# Side-chain replacements in a nanobody against a DUF1036 protein

The target is a DUF1036 domain-containing protein from Actinomycetes, or possibly one domain of it.

Target sequence: MQLHFRNNYGPRIWVSIMYYDPGCSAYGSPWATRGWWTIDYGGQAYVLNTNNRYAYFYAEAANGAVWAGQYGPIYVPQNAFNLCQNIGQTGARIVGLREVYIPSDVHTVNLT

Starting nanobody, numbered sequentially rather than by an antibody scheme: EVQLVESGGGLVQAGGSLRLSCVASGITFLDYMNAWYRQPPGNERDWVATIRSSDLDYADSVKGRFTVSRDNAKNTLYLQMNSLEPEDTATYYCWDNRNRIWGQGTLVTVSS

Here is the predicted structure of the unmutated complex.
Amino acid sequence: MQLHFRNNYGPRIWVSIMYYDPGCSAYGSPWATRGWWTIDYGGQAYVLNTNNRYAYFYAEAANGAVWAGQYGPIYVPQNAFNLCQNIGQTGARIVGLREVYIPSDVHTVNLT
Amino acid sequence: EVQLVESGGGLVQAGGSLRLSCVASGITFLDYMNAWYRQPPGNERDWVATIRSSDLDYADSVKGRFTVSRDNAKNTLYLQMNSLEPEDTATYYCWDNRNRIWGQGTLVTVSS
Repeated sequence: MQLHFRNNYGPRIWVSIMYYDPGCSAYGSPWATRGWWTIDYGGQAYVLNTNNRYAYFYAEAANGAVWAGQYGPIYVPQNAFNLCQNIGQTGARIVGLREVYIPSDVHTVNLT
Repeated sequence: EVQLVESGGGLVQAGGSLRLSCVASGITFLDYMNAWYRQPPGNERDWVATIRSSDLDYADSVKGRFTVSRDNAKNTLYLQMNSLEPEDTATYYCWDNRNRIWGQGTLVTVSS
């Protein structure tokens, strides 16, 4: 199943995800984290191929808008990363995530 | 104590140029998200430009005329404003997203 994000909001958006990776269990959680995808207005990013129907995301826009929720939390380093949920870096922020249900082979989250 | 201090504002003729500076103390900009906002007289504060790592984005009204940049060695954020118009008249504010702090502002007045 593919997960995609689309910028239907306006200013540039940066997206991070949390996805199922049982290899991360060695660090206390079976969840991996990855960022950042940069998505300009009208653009779309393919961020994940997974067999899990649930994934999680955080996004921020250039004008200060934020897409966050009650899941996680996760550390989000400022530069590109691919880590496990409980792993932080110097200068990383802690953010809450939105849940995504992936109902079909290809699913797109429209950011508005 | 953490401070952002803007400078470089003033009176300029339409079609002219100005370069604004924002010096940070007590924090470092590094590759974090920093932005310029402006508040026209009698109006709300509007987003102008953002730098996040090497990614730049601009409000539509300033694209092609303004350039945001950052010198991490000098801990300074810049806004180069070219082809200024009377509608650019505002107090310009520096924003640091990580620490959620504003500068004091610098006034730009563009006369016809």

All structures and binding outcomes here are computed predictions, not measurements.

## Step 1: R52E and D55G

Both replacements lie in the binder's CDR2. Arg52 forms a salt bridge with target Glu60 and rests against target Trp14, Trp36 and Gln78, close to the like-charged Arg93. Binder Asp55 hydrogen-bonds to and contacts target Trp14.

The modelled interface deteriorates sharply, and no reliable binding orientation emerges. Glutamate would probably repel target Glu60, while glycine has no side chain to offer Trp14.

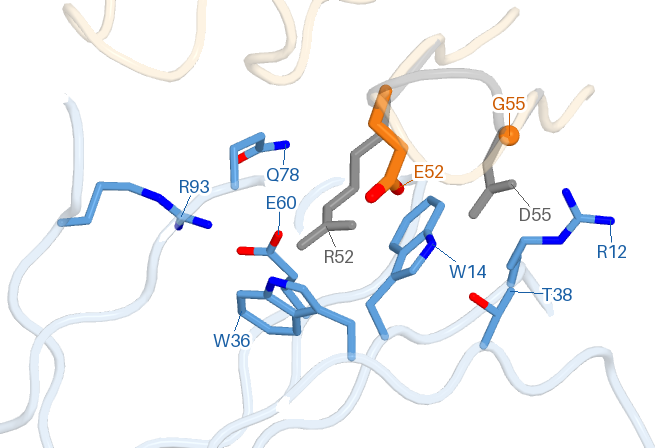
R52E and D55G overlaid on the earlier pose near target Trp14, Trp36 and Glu60, with old side chains gray, new ones orange and target residues blue. In every panel, a dashed line is a polar contact in that particular model; a bond that most other predictions lack is treated as absent in the text.

## Step 2: L56Q and D57H

In the binder's CDR2, Leu56 hydrogen-bonds through its backbone to target Arg12. Asp57 bonds to that arginine's backbone and touches target Arg12 and Ala62.

This pair is expected to hurt badly, leaving the binder's placement uncertain. Histidine may fit poorly where a small acid lay beside a positive residue.

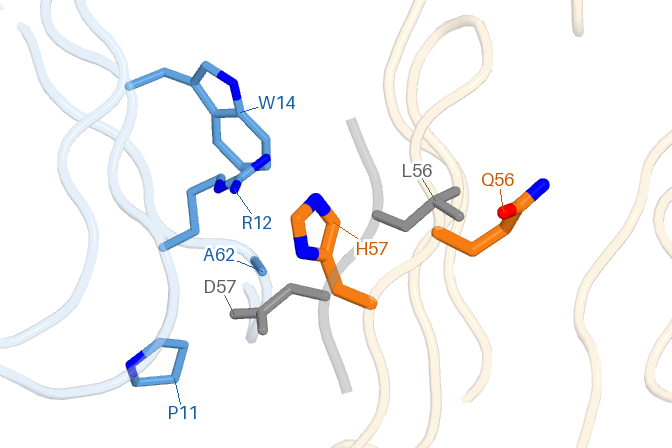
L56Q and D57H beside target Pro11, Arg12 and Ala62.

## Step 3: Y32V and R52E

Binder Tyr32, in CDR1, lies against target Gln78 and Gly91. It becomes valine, while Arg52, the partner of target Glu60, again becomes glutamate.

The modelled interface deteriorates severely, with no dependable pose. Charge reversal is a likely cause, perhaps compounded by losing the aromatic ring.

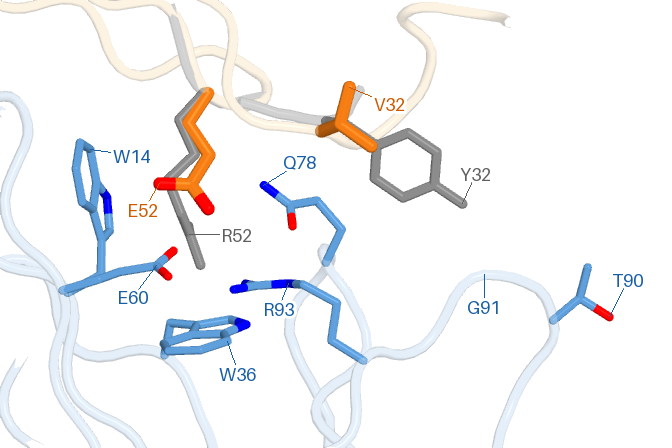
Y32V and R52E overlaid on the earlier pose near target Glu60, Gln78 and Gly91.

## Step 4: D31N and M33L

In the binder's CDR1, Asp31 hydrogen-bonds to target Asn79 and, through its backbone, to target Gln78. Met33 contacts target Trp14 and Glu60.

Together the replacements are expected to hurt. Asn31 keeps only the backbone bond and Leu33 reaches only Trp14, although binder Arg98 gains contact with target Arg93. Branched leucine may fill the space less well than flexible methionine.

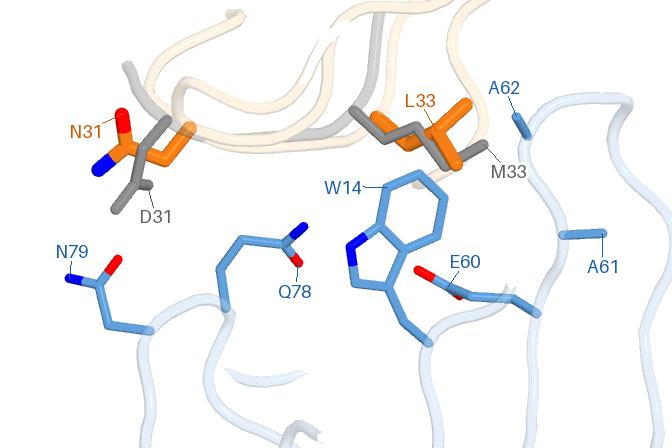
D31N and M33L near target Trp14, Glu60, Gln78 and Asn79.

## Step 5: R52K and D57L

Lysine replaces the binder arginine paired with target Glu60, and leucine replaces the aspartate bonded to the backbone of target Arg12.

The modelled interface deteriorates greatly, and the binder finds no convincing position. Leucine's side chain cannot hydrogen-bond, and keeping a positive charge at 52 does not save the pair.

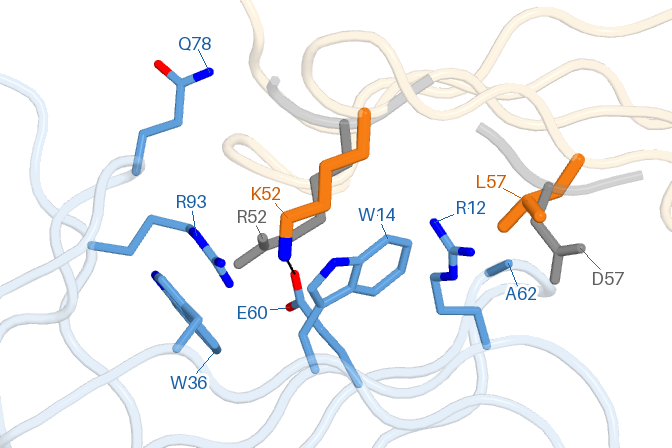
R52K and D57L near target Arg12, Trp14 and Glu60.

## Step 6: M33F and N97G

Binder Met33 sits against target Trp14 and Glu60, while Asn97, in CDR3, only grazes target Arg93.

The modelled interface deteriorates. Phe33 touches target Glu60 and Ala62 but not Trp14, Gly97 makes no lasting contact, and binder Tyr32 leaves target Gly91. As with leucine, position 33 may be a poorer fit without methionine.

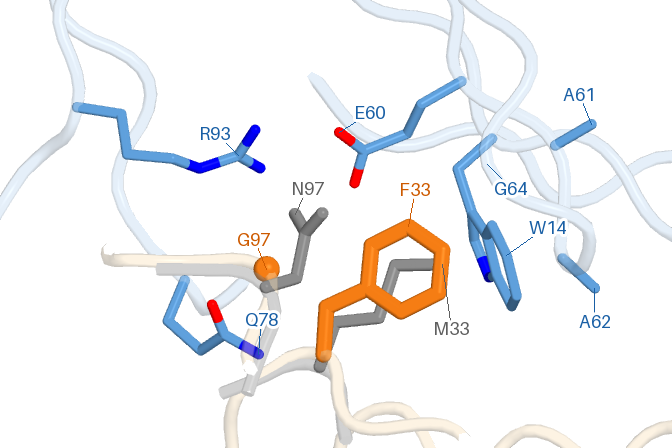
M33F and N97G near target Trp14, Glu60, Ala62 and Arg93.

## Step 7: D31N and R52K

These conservative replacements alter binder Asp31, bonded to target Gln78 and Asn79, and Arg52, paired with target Glu60.

They are expected to hurt greatly. Lys52 keeps the salt bridge and touches both target tryptophans, but loses Gln78. Asn31 contacts Gln78 and Asn79, retaining only its backbone bond to Gln78, and binder Tyr32 loses target Gly91. Charge alone seems insufficient at 52: arginine's flat guanidinium group may suit the aromatic surroundings better.

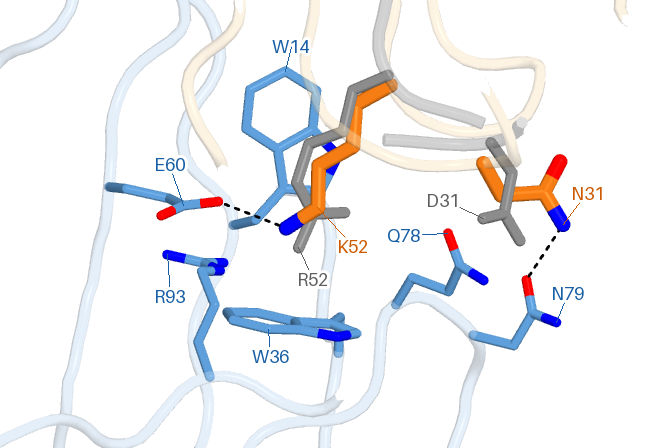
D31N and R52K among target Trp14, Trp36, Glu60, Gln78 and Asn79.

## Step 8: T50L and D55Y

In the binder's CDR2, Thr50 touches target Ala62 and hydrogen-bonds to its backbone. Asp55 bonds to target Trp14.

A large deterioration of the modelled interface follows, with no trustworthy pose. Leucine lacks threonine's hydroxyl, and both larger side chains may crowd the target.

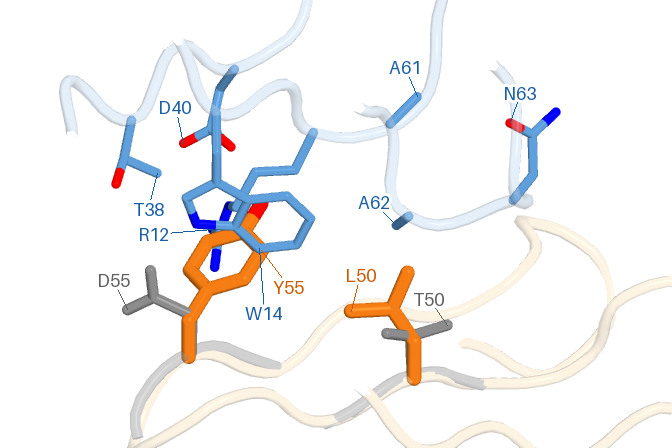
T50L and D55Y overlaid on the earlier pose near target Trp14 and Ala62.

## Step 9: D31G and R52S

Small residues replace binder Asp31, which bonds to target Gln78 and Asn79, and Arg52, which reaches target Glu60.

The pair is expected to hurt severely, and the docking becomes uncertain. Serine is uncharged and probably too short to reach the target's acid and tryptophans.

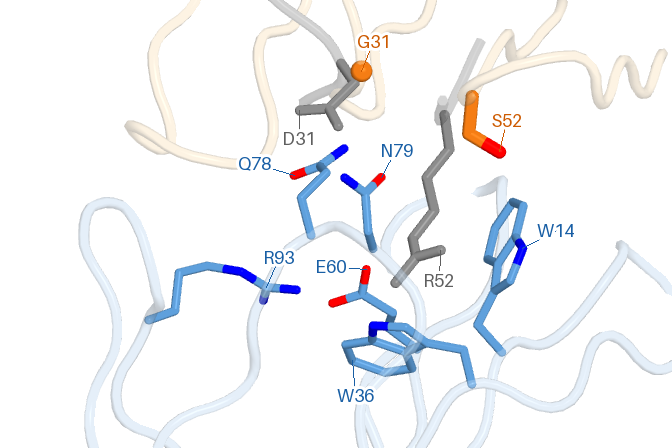
D31G and R52S near target Trp14, Glu60, Gln78 and Asn79.

## Step 10: D31N and N97F

Binder Asp31, bonded to target Gln78 and Asn79, again becomes asparagine. Asn97, in faint contact with target Arg93, becomes phenylalanine.

The modelled interface improves, and this design becomes the current lead, carrying both replacements forward. Phe97 settles against target Gly64, whose lack of a side chain plausibly leaves room for a ring. Asn31 touches Gln78 and keeps its backbone bond but loses Asn79, and binder Tyr32 leaves target Gly91. The new ring is an attractive explanation, though neither replacement is tested alone.

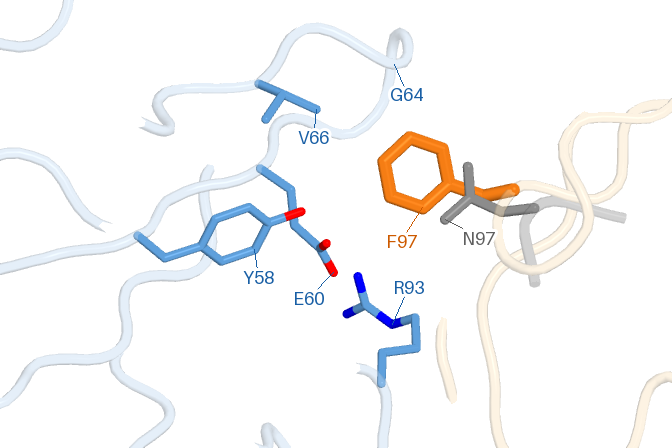
N97F near target Tyr58, Gly64, Val66 and Arg93.

## Step 11: Y32F and R52V

In the current lead, binder Tyr32 hydrogen-bonds to target Glu60 and Arg93, lies against the latter, and bonds through its backbone to target Gln78. Arg52 still pairs with Glu60 and touches target Trp14 and Trp36.

Relative to this lead, the modelled interface deteriorates sharply and no pose is reliable. Removing both hydroxyl and guanidinium probably deprives Glu60 of its polar partners.

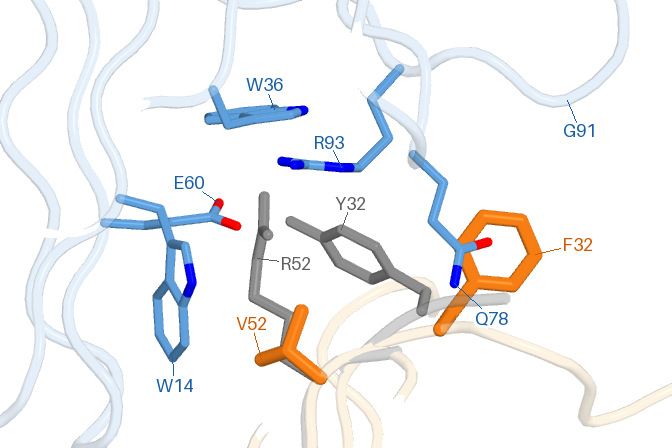
Y32F and R52V overlaid on the earlier pose near target Glu60 and Arg93.

## Step 12: R52M and S53D

Binder Arg52 pairs with target Glu60, and its CDR2 neighbor Ser53 hydrogen-bonds to target Gln78.

These replacements are expected to hurt badly, leaving no well-defined complex. Methionine offers length without charge, and aspartate may add unwelcome negative charge near the target's now unpaired acid.

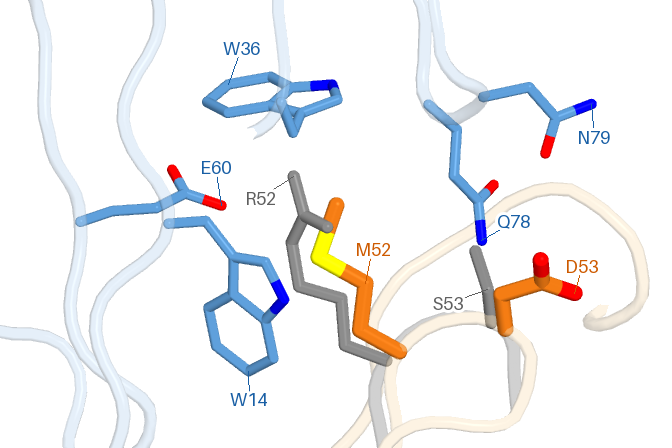
R52M and S53D near target Trp36, Glu60 and Gln78.

## Step 13: T50I and L56Q

Binder Thr50 bonds to the backbone of target Ala62, while Leu56 uses its own backbone to bond to target Arg12.

Again the modelled interface deteriorates greatly, without a credible pose. Isoleucine, like leucine earlier, cannot supply threonine's hydroxyl. Glutamine could in principle keep the backbone bond, so its contribution is unclear.

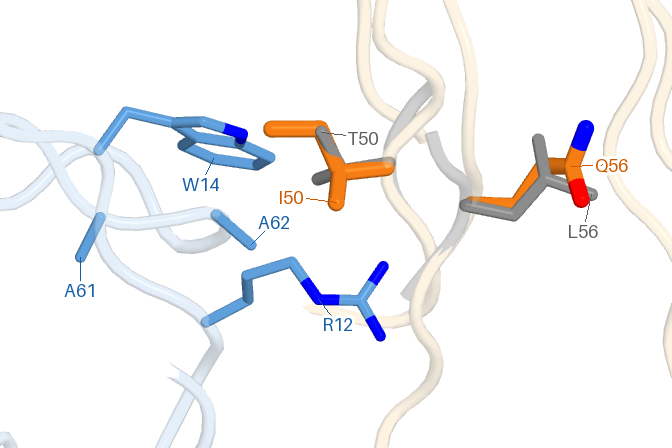
T50I and L56Q overlaid on the earlier pose near target Arg12 and Ala62.

## Step 14: N31Q and R52V

Binder Asn31, which contacts target Gln78, is lengthened, while valine replaces the arginine paired with target Glu60.

The combination is expected to hurt severely, and placement is again unreliable. Valine's inability to form the salt bridge is the likelier cause.

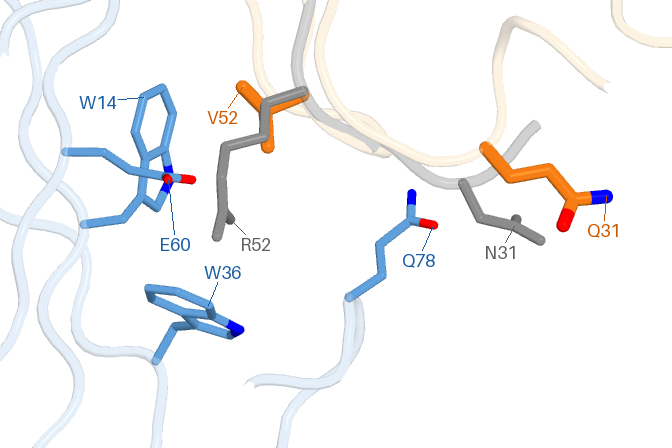
N31Q and R52V near target Trp14, Glu60 and Gln78.

## Step 15: N31G and R52Y

Glycine replaces binder Asn31 beside target Gln78. Tyrosine replaces Arg52 beside target Trp14, Trp36 and Glu60.

The modelled interface deteriorates drastically, with no settled orientation. An aromatic ring might suit the tryptophans, but it cannot balance Glu60's charge.

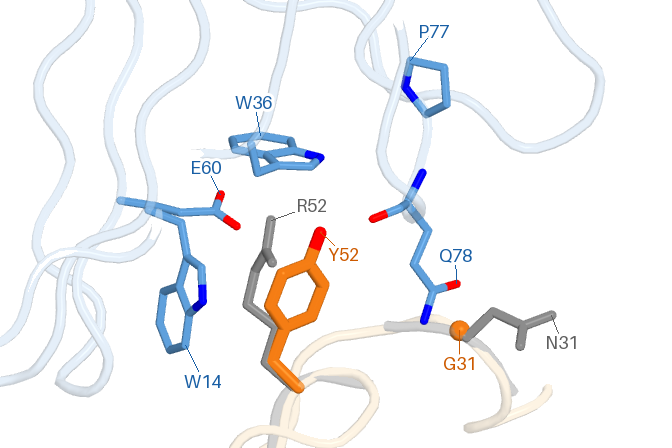
N31G and R52Y near target Trp14, Trp36, Glu60 and Gln78.

## Step 16: Y32L and R52G

Binder Tyr32 and Arg52 both engage target Glu60, and the tyrosine also bonds to target Arg93.

Replacing them is expected to hurt greatly, and no dependable complex forms. As in step 11, the likely cost is the polar network around Glu60.

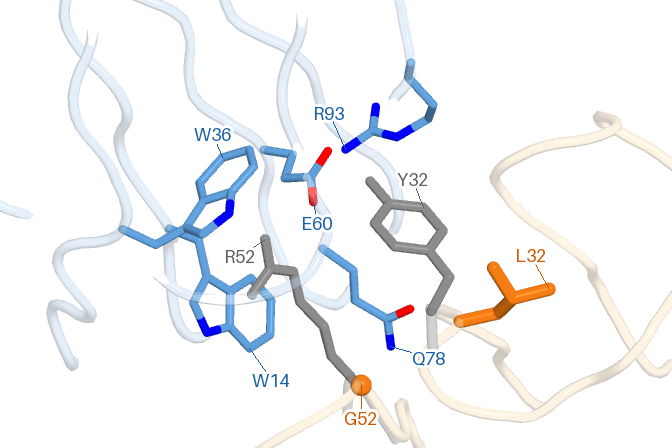
Y32L and R52G overlaid on the earlier pose near target Glu60, Gln78 and Arg93.

## Step 17: F29L and L30G

In the binder's CDR1, Phe29 has no persistent contact with the target, and Leu30 only brushes target Gln78.

The modelled interface improves, and both replacements join the current lead. Neither new residue touches the target consistently, and binder Met33 loses a contact with target Ala62. The contacts do not explain the gain, although glycine may let the loop settle differently.

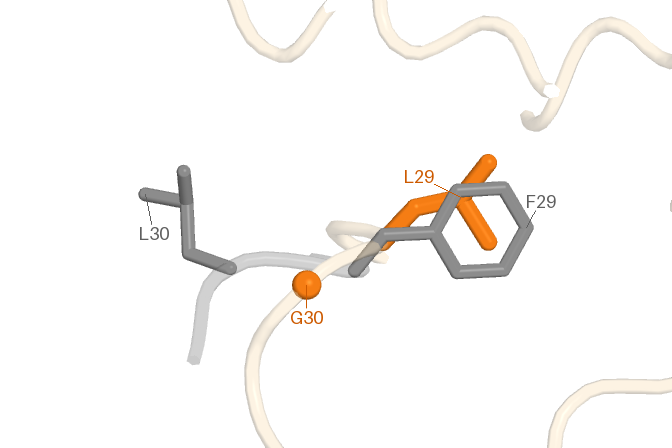
F29L and L30G, with no target residue close enough to be drawn.

## The resulting design

The best design carries F29L, L30G, D31N and N97F. Its interface is confidently modelled and greatly improved over the start.

Final sequence: EVQLVESGGGLVQAGGSLRLSCVASGITLGNYMNAWYRQPPGNERDWVATIRSSDLDYADSVKGRFTVSRDNAKNTLYLQMNSLEPEDTATYYCWDFRNRIWGQGTLVTVSS

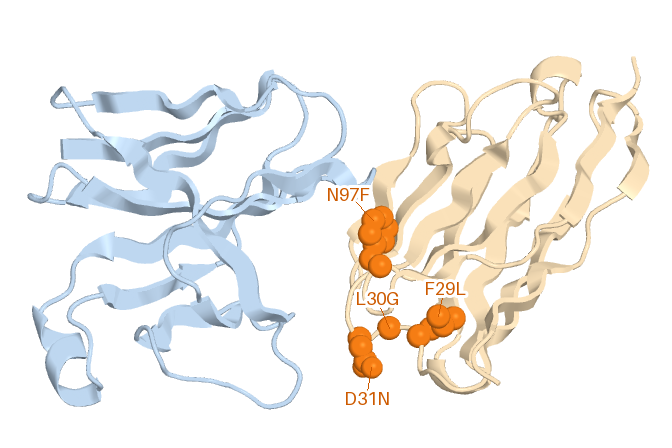
The whole final complex, with the target pale blue, the binder pale orange and side chains that differ from the start as orange spheres.

## What this target wants

The predictions favor arginine at binder position 52, pairing with target Glu60 against Trp14 and Trp36, and tyrosine at 32, bonding to target Glu60 and Arg93. They also favor small polar side chains in CDR2: Thr50 for target Ala62, Ser53 for Gln78, Asp55 for Trp14 and Asp57 for Arg12, which Leu56 also engages through its backbone.

Binder framework residues Tyr37 and Trp47, never varied, bond to the backbone of target Asn63 and Ala62, respectively. In CDR3, Phe97 covers target Gly64, while Arg98 bonds to the backbone of target Gly91 and rests on Arg93.

Because replacements come in pairs, individual roles remain inferences. Still, the predictions argue against replacing binder Arg52, even with lysine, putting larger hydrophobic residues at 50, removing the acids at 55 and 57, or exchanging Tyr32, Met33 or Leu56. They favor keeping this core and exploring its edges, at positions 29 to 31 and 97.